# Mutating a minibinder against an opioid growth factor receptor domain

The target was an opioid growth factor receptor (OGFr) conserved domain-containing protein from Gammaproteobacteria.

Target sequence: MSEIARFISGEAPDKFGRNIEQLLAYNHFWLEHDHKYIQVLFPIDEGTKFNQHAPLVTVQDREQFANSLALRTAHLKALDLMLEFWGMVRNGDEISSLLPLSPTNHVWLKHHDHNQLRLTRAIRSLYLLGNERIARNLCDFLLSAAKQVGSVSEKTVRYWCHALEE

Starting binder: MKSREELLKEGEEEVEQLEEEYGGGNTSEESFELFADTLERLVDKRLPESLVKKAYNLFVKVFGKEAVYEFMV

Predicted complex (target, then binder):
Amino acid sequence: MSEIARFISGEAPDKFGRNIEQLLAYNHFWLEHDHKYIQVLFPIDEGTKFNQHAPLVTVQDREQFANSLALRTAHLKALDLMLEFWGMVRNGDEISSLLPLSPTNHVWLKHHDHNQLRLTRAIRSLYLLGNERIARNLCDFLLSAAKQVGSVSEKTVRYWCHALEE
Amino acid sequence: MKSREELLKEGEEEVEQLEEEYGGGNTSEESFELFADTLERLVDKRLPESLVKKAYNLFVKVFGKEAVYEFMV
């Protein structure tokens, strides 16, 4: 199994010695203020300046996740943690909100918030790692919410849409 | 080896030093990295939320939201 698969399955820690169970136990304060966990929960195929240590998704990773319900299911546990923090819930493949859509209940409905970029990463990672239907449903929910509330920048909307592109 | 009280005092001194030296907006790649490293250390040590939030707010005040967003992702 790859480095990404070993971490997501709970068989190995990340490069900072943290296992996925420790990250899944984070409260909302640490989910907001820790900046080194999102890259290992939602690895993608591009590096960034500040996260050069983060593992990058390879063709082998995509194949492993496509062929393993266990890996895809484990990855959805990370999604469910973050959805709850972001004011959303997943039931099967469907994404929804139990609260009225607003910037108060959903930080990503503010005009400008770093969680908007983290959502882009989550969509991309789910798409790459075998949960394409859920990635599309998440993106569709964000676009619908943004249209309804009218507060999210056009740039952010474009980033969310582009996360699903090969 | 270090007690929680010692870690807290060190964290408070680090944030105070950043505010004194850079709170007026002296921005550079080196000062950005210093803020980023300081926030990382406070978070890694699970220091009190008020201190972490003070450091984060200072980081945003000095460099603006857009620069800090790239670091937080």

Every structure and outcome here was computed, and none was measured.

## Variant 1: glutamate 40 to asparagine, leucine 47 to threonine

In the binder's second helix, Glu40 packed against the target's His35 and Lys36, while Leu47, in the following loop, grazed target Trp30. The variant ranked worse than the start. Asn40 kept that packing and hydrogen-bonded to His35, and Thr47 still brushed Trp30. Binder Glu70 slipped off target Phe50, but the cause of the decline was unclear.

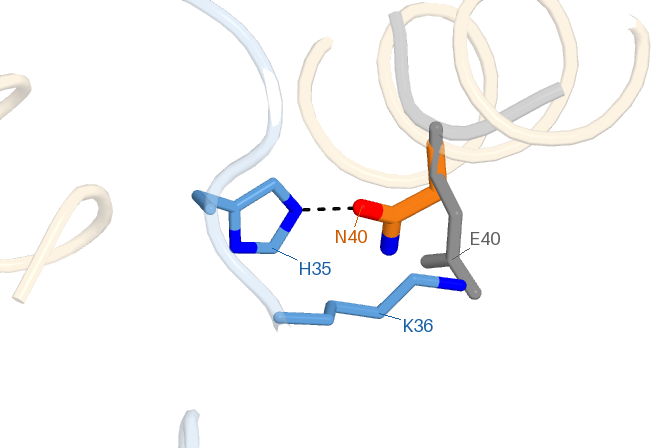
Glutamate 40 to asparagine beside target His35 and Lys36, with the old side chain gray, the new one orange and target residues blue. Each close-up shows one of several predicted models, with close polar atoms joined by dashes; the text follows the consensus of the predictions, so the two can differ.

## Variant 2: arginine 46 to asparagine, glutamate 49 to phenylalanine

Binder loop residue Arg46 lay against the target's Tyr26 and Trp30, hydrogen-bonding to Tyr26 and forming a salt bridge with Asp34. Glu49, in the third helix, rested on target Phe29. This pair ranked far worse, with no reliable pose. Asparagine probably lacked arginine's reach, though Phe49 could also have been responsible.

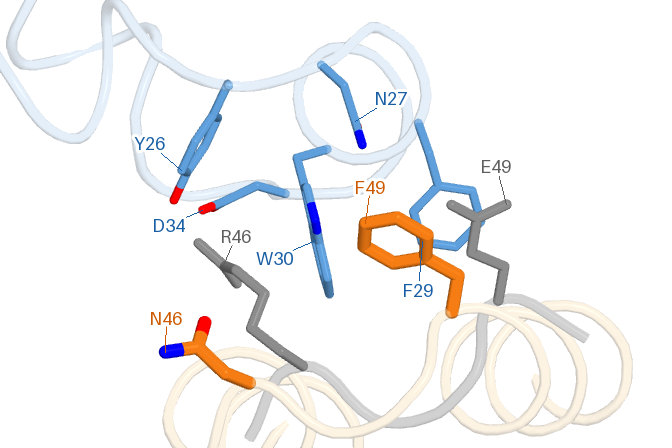
Arginine 46 to asparagine and glutamate 49 to phenylalanine, with target Tyr26, Phe29, Trp30 and Asp34.

## Variant 3: leucine 39 to phenylalanine, valine 60 to isoleucine

Neither Leu39 in the second helix nor Val60 in the third touched the target consistently. The variant ranked far better and became the running best, carrying both mutations forward. Phe39 reached the target's His33, plausibly because a broad aromatic ring suits a histidine's flat face. Ile60 made no lasting contact but may have helped internal packing.

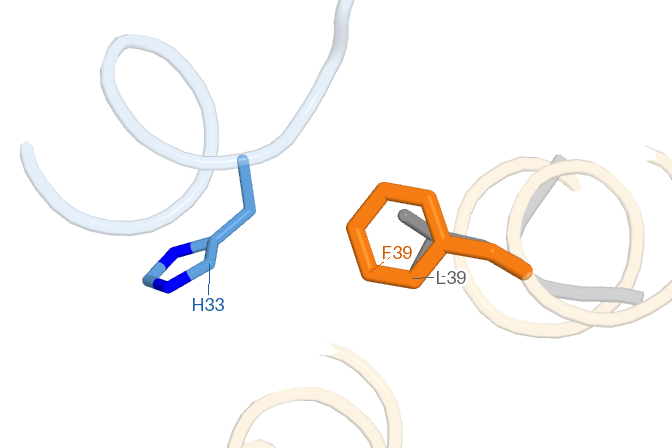
Leucine 39 to phenylalanine, with target His33.

## Variant 4: phenylalanine 39 to methionine, lysine 53 to glutamine

Phe39 sat against target His33, and the third helix's Lys53 skimmed target Phe29. Changing both ranked far worse than the running best. Met39 lost steady contact, while Gln53 hydrogen-bonded to His33. The new bond apparently could not replace the ring, although Gln53 may have carried its own cost.

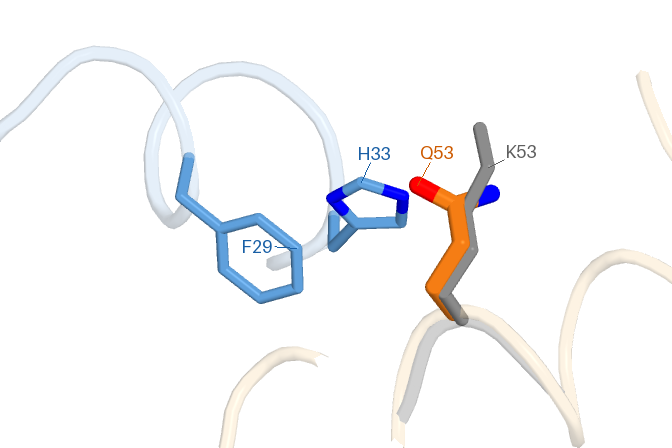
Lysine 53 to glutamine, with target Phe29 and His33.

## Variant 5: arginine 46 to phenylalanine, leucine 47 to glutamate

Arg46 engaged the target's Tyr26, Trp30 and Asp34, and Leu47 barely reached Trp30. The result ranked worse. Phe46 packed on both aromatic residues but lost the hydrogen bond and salt bridge, while Glu47 stayed peripheral. Removing a positive charge and adding a negative one near Asp34 may have been unfavorable.

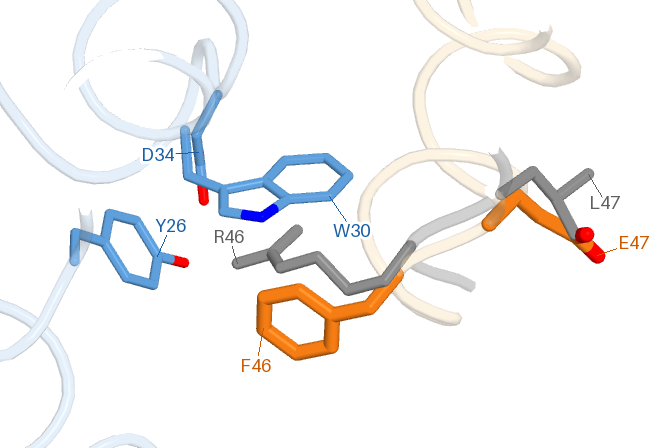
Arginine 46 to phenylalanine and leucine 47 to glutamate, with target Tyr26, Trp30 and Asp34.

## Variant 6: valine 52 to tyrosine, glutamate 66 to threonine

Val52, in the third helix, nestled against the target's Phe29, Trp30 and His33. Glu66, in the fourth, formed a salt bridge with target Lys155. The variant ranked far worse and could not be placed confidently. Tyrosine may have overfilled valine's space, and threonine removed the charge that paired with Lys155.

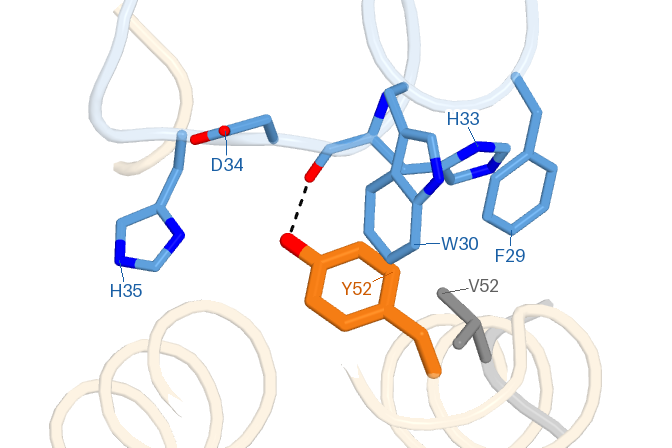
Valine 52 to tyrosine, with target Phe29, Trp30 and His33.

## Variant 7: aspartate 44 to tryptophan, tyrosine 69 to glutamine

The second helix's Asp44 formed a salt bridge with target Lys36, and the fourth helix's Tyr69 covered target His112, Asp113 and His114. Together these mutations ranked worse. Trp44 found no stable partner, Gln69 no longer packed on His112, and binder Glu66 lost its bridge to Lys155. Reduced charge pairing and ring packing probably both mattered.

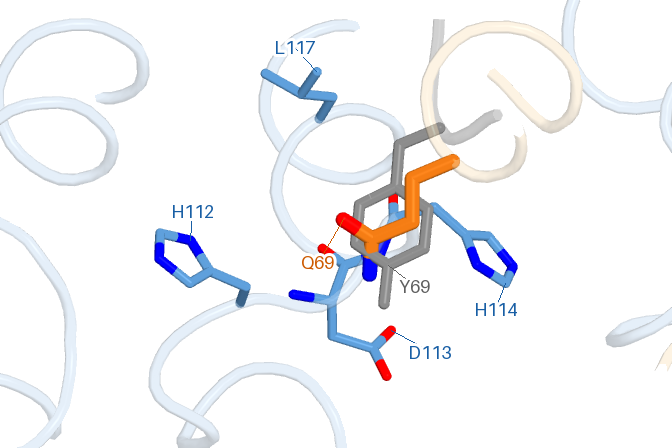
Tyrosine 69 to glutamine, with target His112, Asp113 and His114.

## Variant 8: glutamate 40 to arginine, leucine 47 to glycine

In the running best, Glu40 packed on and hydrogen-bonded to target His35, while Leu47 grazed target Trp30. The ranking was essentially unchanged, and neither mutation was kept. Arg40 retained only the packing, and Gly47 remained marginal, suggesting that neither original side chain was essential. Binder Phe39 also lost its His33 contact, so that contact alone may not explain variant 3.

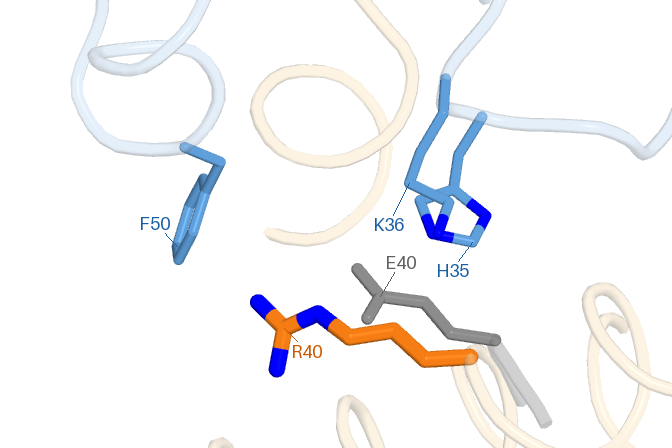
Glutamate 40 to arginine, with target His35, Lys36 and Phe50.

## Variant 9: glutamate 70 to isoleucine, phenylalanine 71 to alanine

In the fourth helix, Glu70 just brushed target Phe50. Phe71 packed against Phe50 and target His35, and made a backbone hydrogen bond with His35. This combination ranked far worse. Both new residues touched Phe50, but Ala71 lost His35, and hydrogen bonds from binder Tyr56 and Met72 disappeared. Removing the ring likely loosened the surrounding interface.

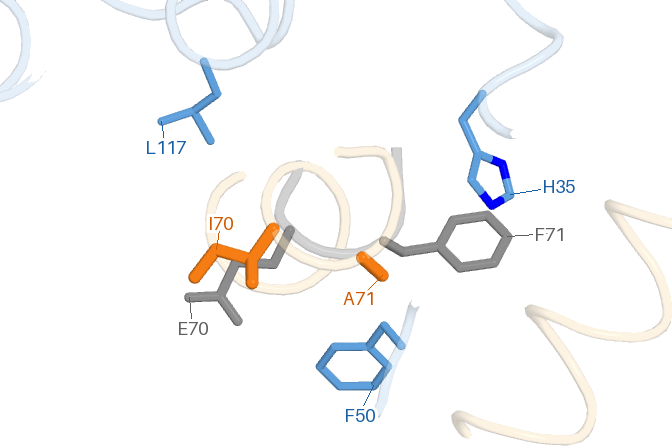
Glutamate 70 to isoleucine and phenylalanine 71 to alanine, with target His35 and Phe50.

## Variant 10: tyrosine 56 to leucine, glutamate 66 to tryptophan

Tyr56, in the third helix, packed on target His33 and hydrogen-bonded to target His114, while Glu66 paired with target Lys155. The design ranked far worse. Leu56 hardly reached His33, and Trp66 traded the salt bridge for packing on target His112. Losing either the ring at 56 or the charge at 66 could explain the fall.

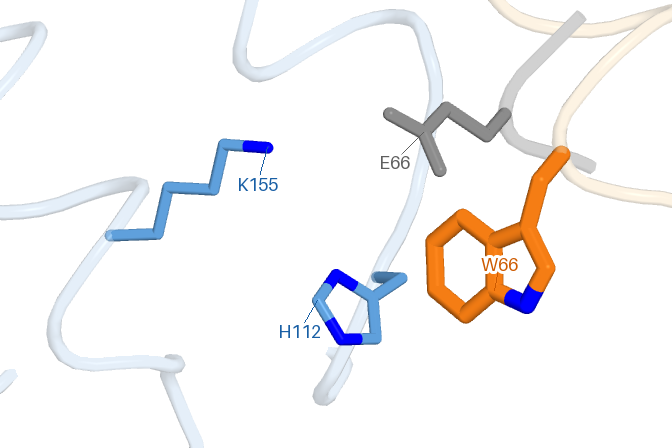
Glutamate 66 to tryptophan, with target His112 and Lys155.

## Variant 11: glutamate 49 to aspartate, glutamate 70 to tyrosine

Glu49 leaned on the target's Phe29, and Glu70 lightly touched its Phe50. With both replaced, the binder ranked far worse and had no dependable pose. Aspartate keeps the charge but is shorter and less helix-friendly, while tyrosine adds bulk. Such modest original contacts did not explain so large a drop.

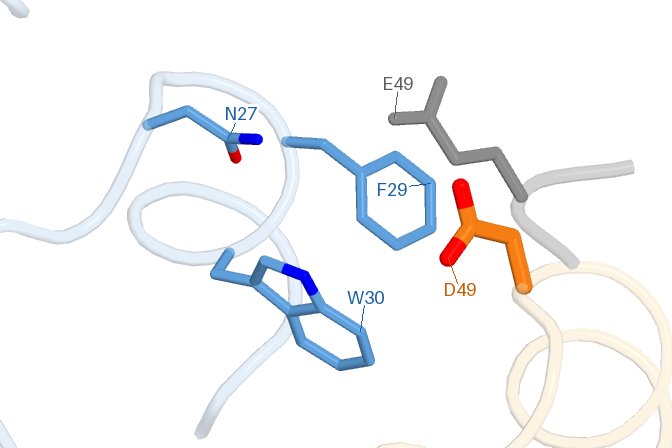
Glutamate 49 to aspartate, with target Asn27, Phe29 and Trp30.

## Variant 12: arginine 46 to lysine, tyrosine 69 to phenylalanine

Arg46 contacted the target's Tyr26, Trp30 and Asp34, and Tyr69 lay across its His112, Asp113 and His114. The variant ranked level with the running best, which stayed. Lys46 kept only the Trp30 packing, while Phe69 preserved tyrosine's contacts. A long, positive side chain at 46 and a ring at 69 seemed sufficient, even without the salt bridge.

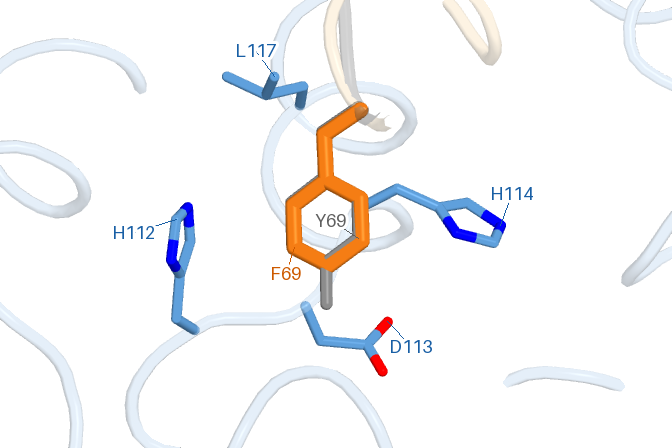
Tyrosine 69 to phenylalanine, with target His112, Asp113 and His114.

## Variant 13: arginine 46 to asparagine, phenylalanine 71 to glutamate

Arg46 bridged to target Asp34 beside Tyr26 and Trp30, and Phe71 packed against target His35 and Phe50. The outcome was a far worse ranking and no trustworthy pose. Asparagine shortened position 46, as in variant 2, and glutamate put a charge where a ring had packed. Either might have disrupted the interface.

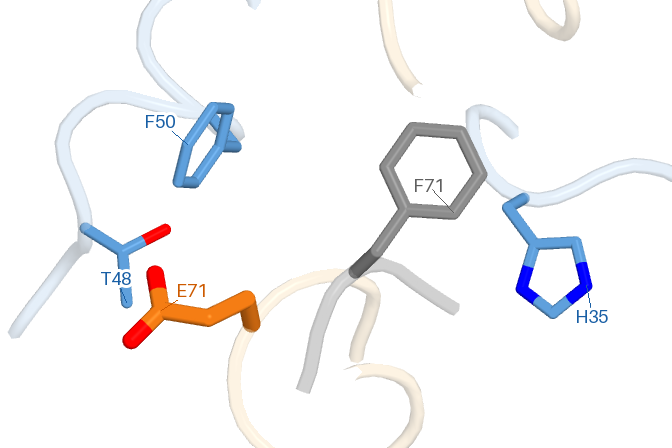
Phenylalanine 71 to glutamate, with target His35, Thr48 and Phe50.

## Variant 14: tyrosine 56 to glutamine, phenylalanine 71 to tyrosine

Tyr56 contacted the target's His33 and His114, and Phe71 its His35 and Phe50. These mutations ranked far worse. Gln56 gave up both partners to hydrogen-bond with His35. Tyr71 kept the packing but not the backbone hydrogen bond, and binder Asp44 lost its bridge to target Lys36. The missing ring at 56 was a likely cause, though the added hydroxyl at 71 may also have hurt.

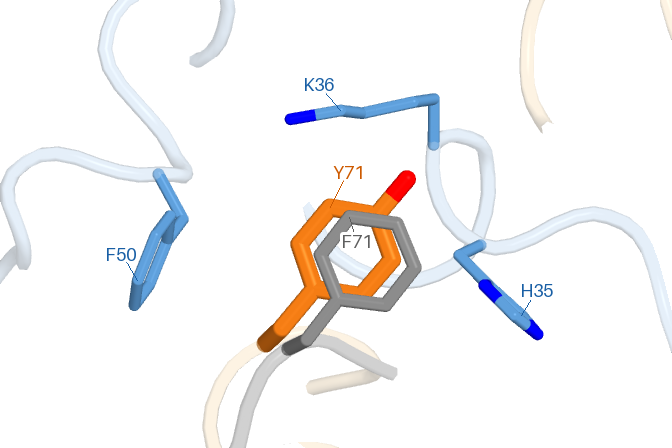
Phenylalanine 71 to tyrosine, with target His35, Lys36 and Phe50.

## Variant 15: phenylalanine 32 to tyrosine, valine 73 to tyrosine

Phe32, in the second helix, rested on target Phe50. The terminal Val73 packed on target Leu117 and made backbone hydrogen bonds with Gln39 and Arg121. The pair ranked about the same and was not adopted. Both tyrosines preserved these contacts, and Tyr73 also reached target Thr48. Both sites appeared to have spare room, with little reward for filling it.

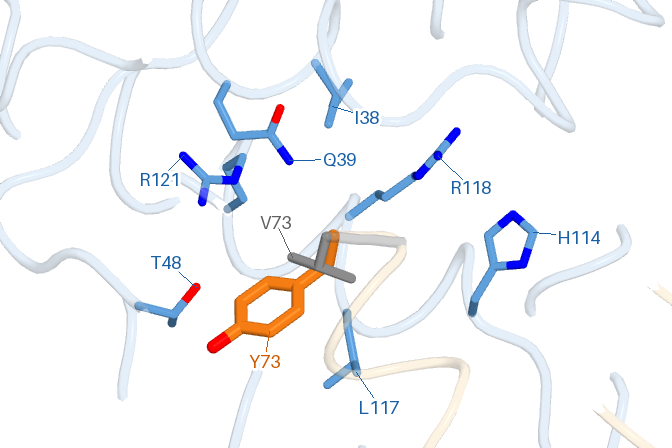
Valine 73 to tyrosine, with target Gln39, Thr48, Leu117 and Arg121.

## Variant 16: tyrosine 56 to phenylalanine, phenylalanine 63 to valine

Tyr56 packed on target His33 and hydrogen-bonded to target His114, whereas Phe63, in the same helix, had no consistent target contact. The variant ranked better and became the running best. Phe56 kept the packing without the hydrogen bond, and Val63 stayed off the interface. Binder Glu40 exchanged its hydrogen bond to His35 for a salt bridge with target Lys36. Given variants 10 and 14, the ring at 56 seemed to matter more than its hydroxyl, though Val63 may have supplied the gain.

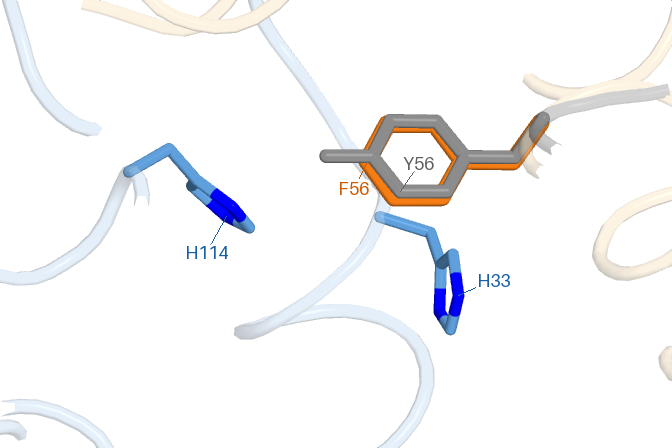
Tyrosine 56 to phenylalanine, with target His33 and His114.

## The final design

Variant 16 was the overall best, carrying Phe39, Phe56, Ile60 and Val63. It ranked far better than the start, with a confidently predicted interface.

Final binder: MKSREELLKEGEEEVEQLEEEYGGGNTSEESFELFADTFERLVDKRLPESLVKKAFNLFIKVVGKEAVYEFMV

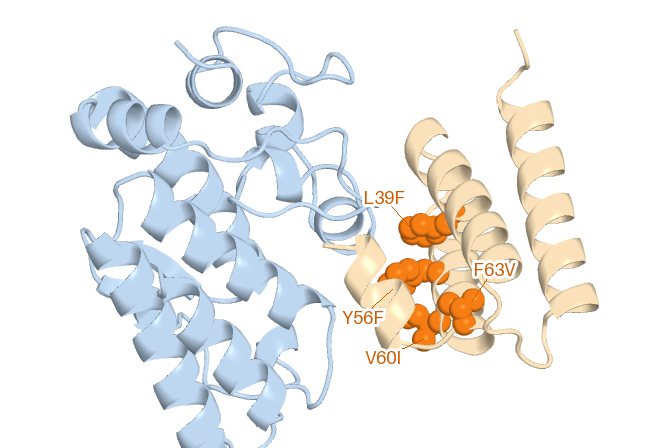
The final complex, with the target pale blue, the binder pale orange and side chains differing from the start as orange spheres.

## What this target wants

Because mutations came in pairs, these preferences are inferences. The predictions favor binder rings against the target's histidines: phenylalanine at 39 and 56 on His33, phenylalanine at 71 on His35 and Phe50, and tyrosine or phenylalanine at 69 along His112 to His114. They also favor compact valine at 52 and arginine or lysine at 46, beside target Trp30.

Around these, the models support keeping Asp44 and Glu66 opposite target Lys36 and Lys155, along with Glu49 and Glu70. Binder Glu29, paired with target Lys49, and Met72, against target His33, His35 and His114, contributed contacts but were never varied. Positions 32 and 73 tolerated tyrosine.

The predictions argue against removing the interface rings, shortening 46, enlarging 52 or trading salt bridges for bulk. An added hydrogen bond or packing contact did not by itself signal a better design.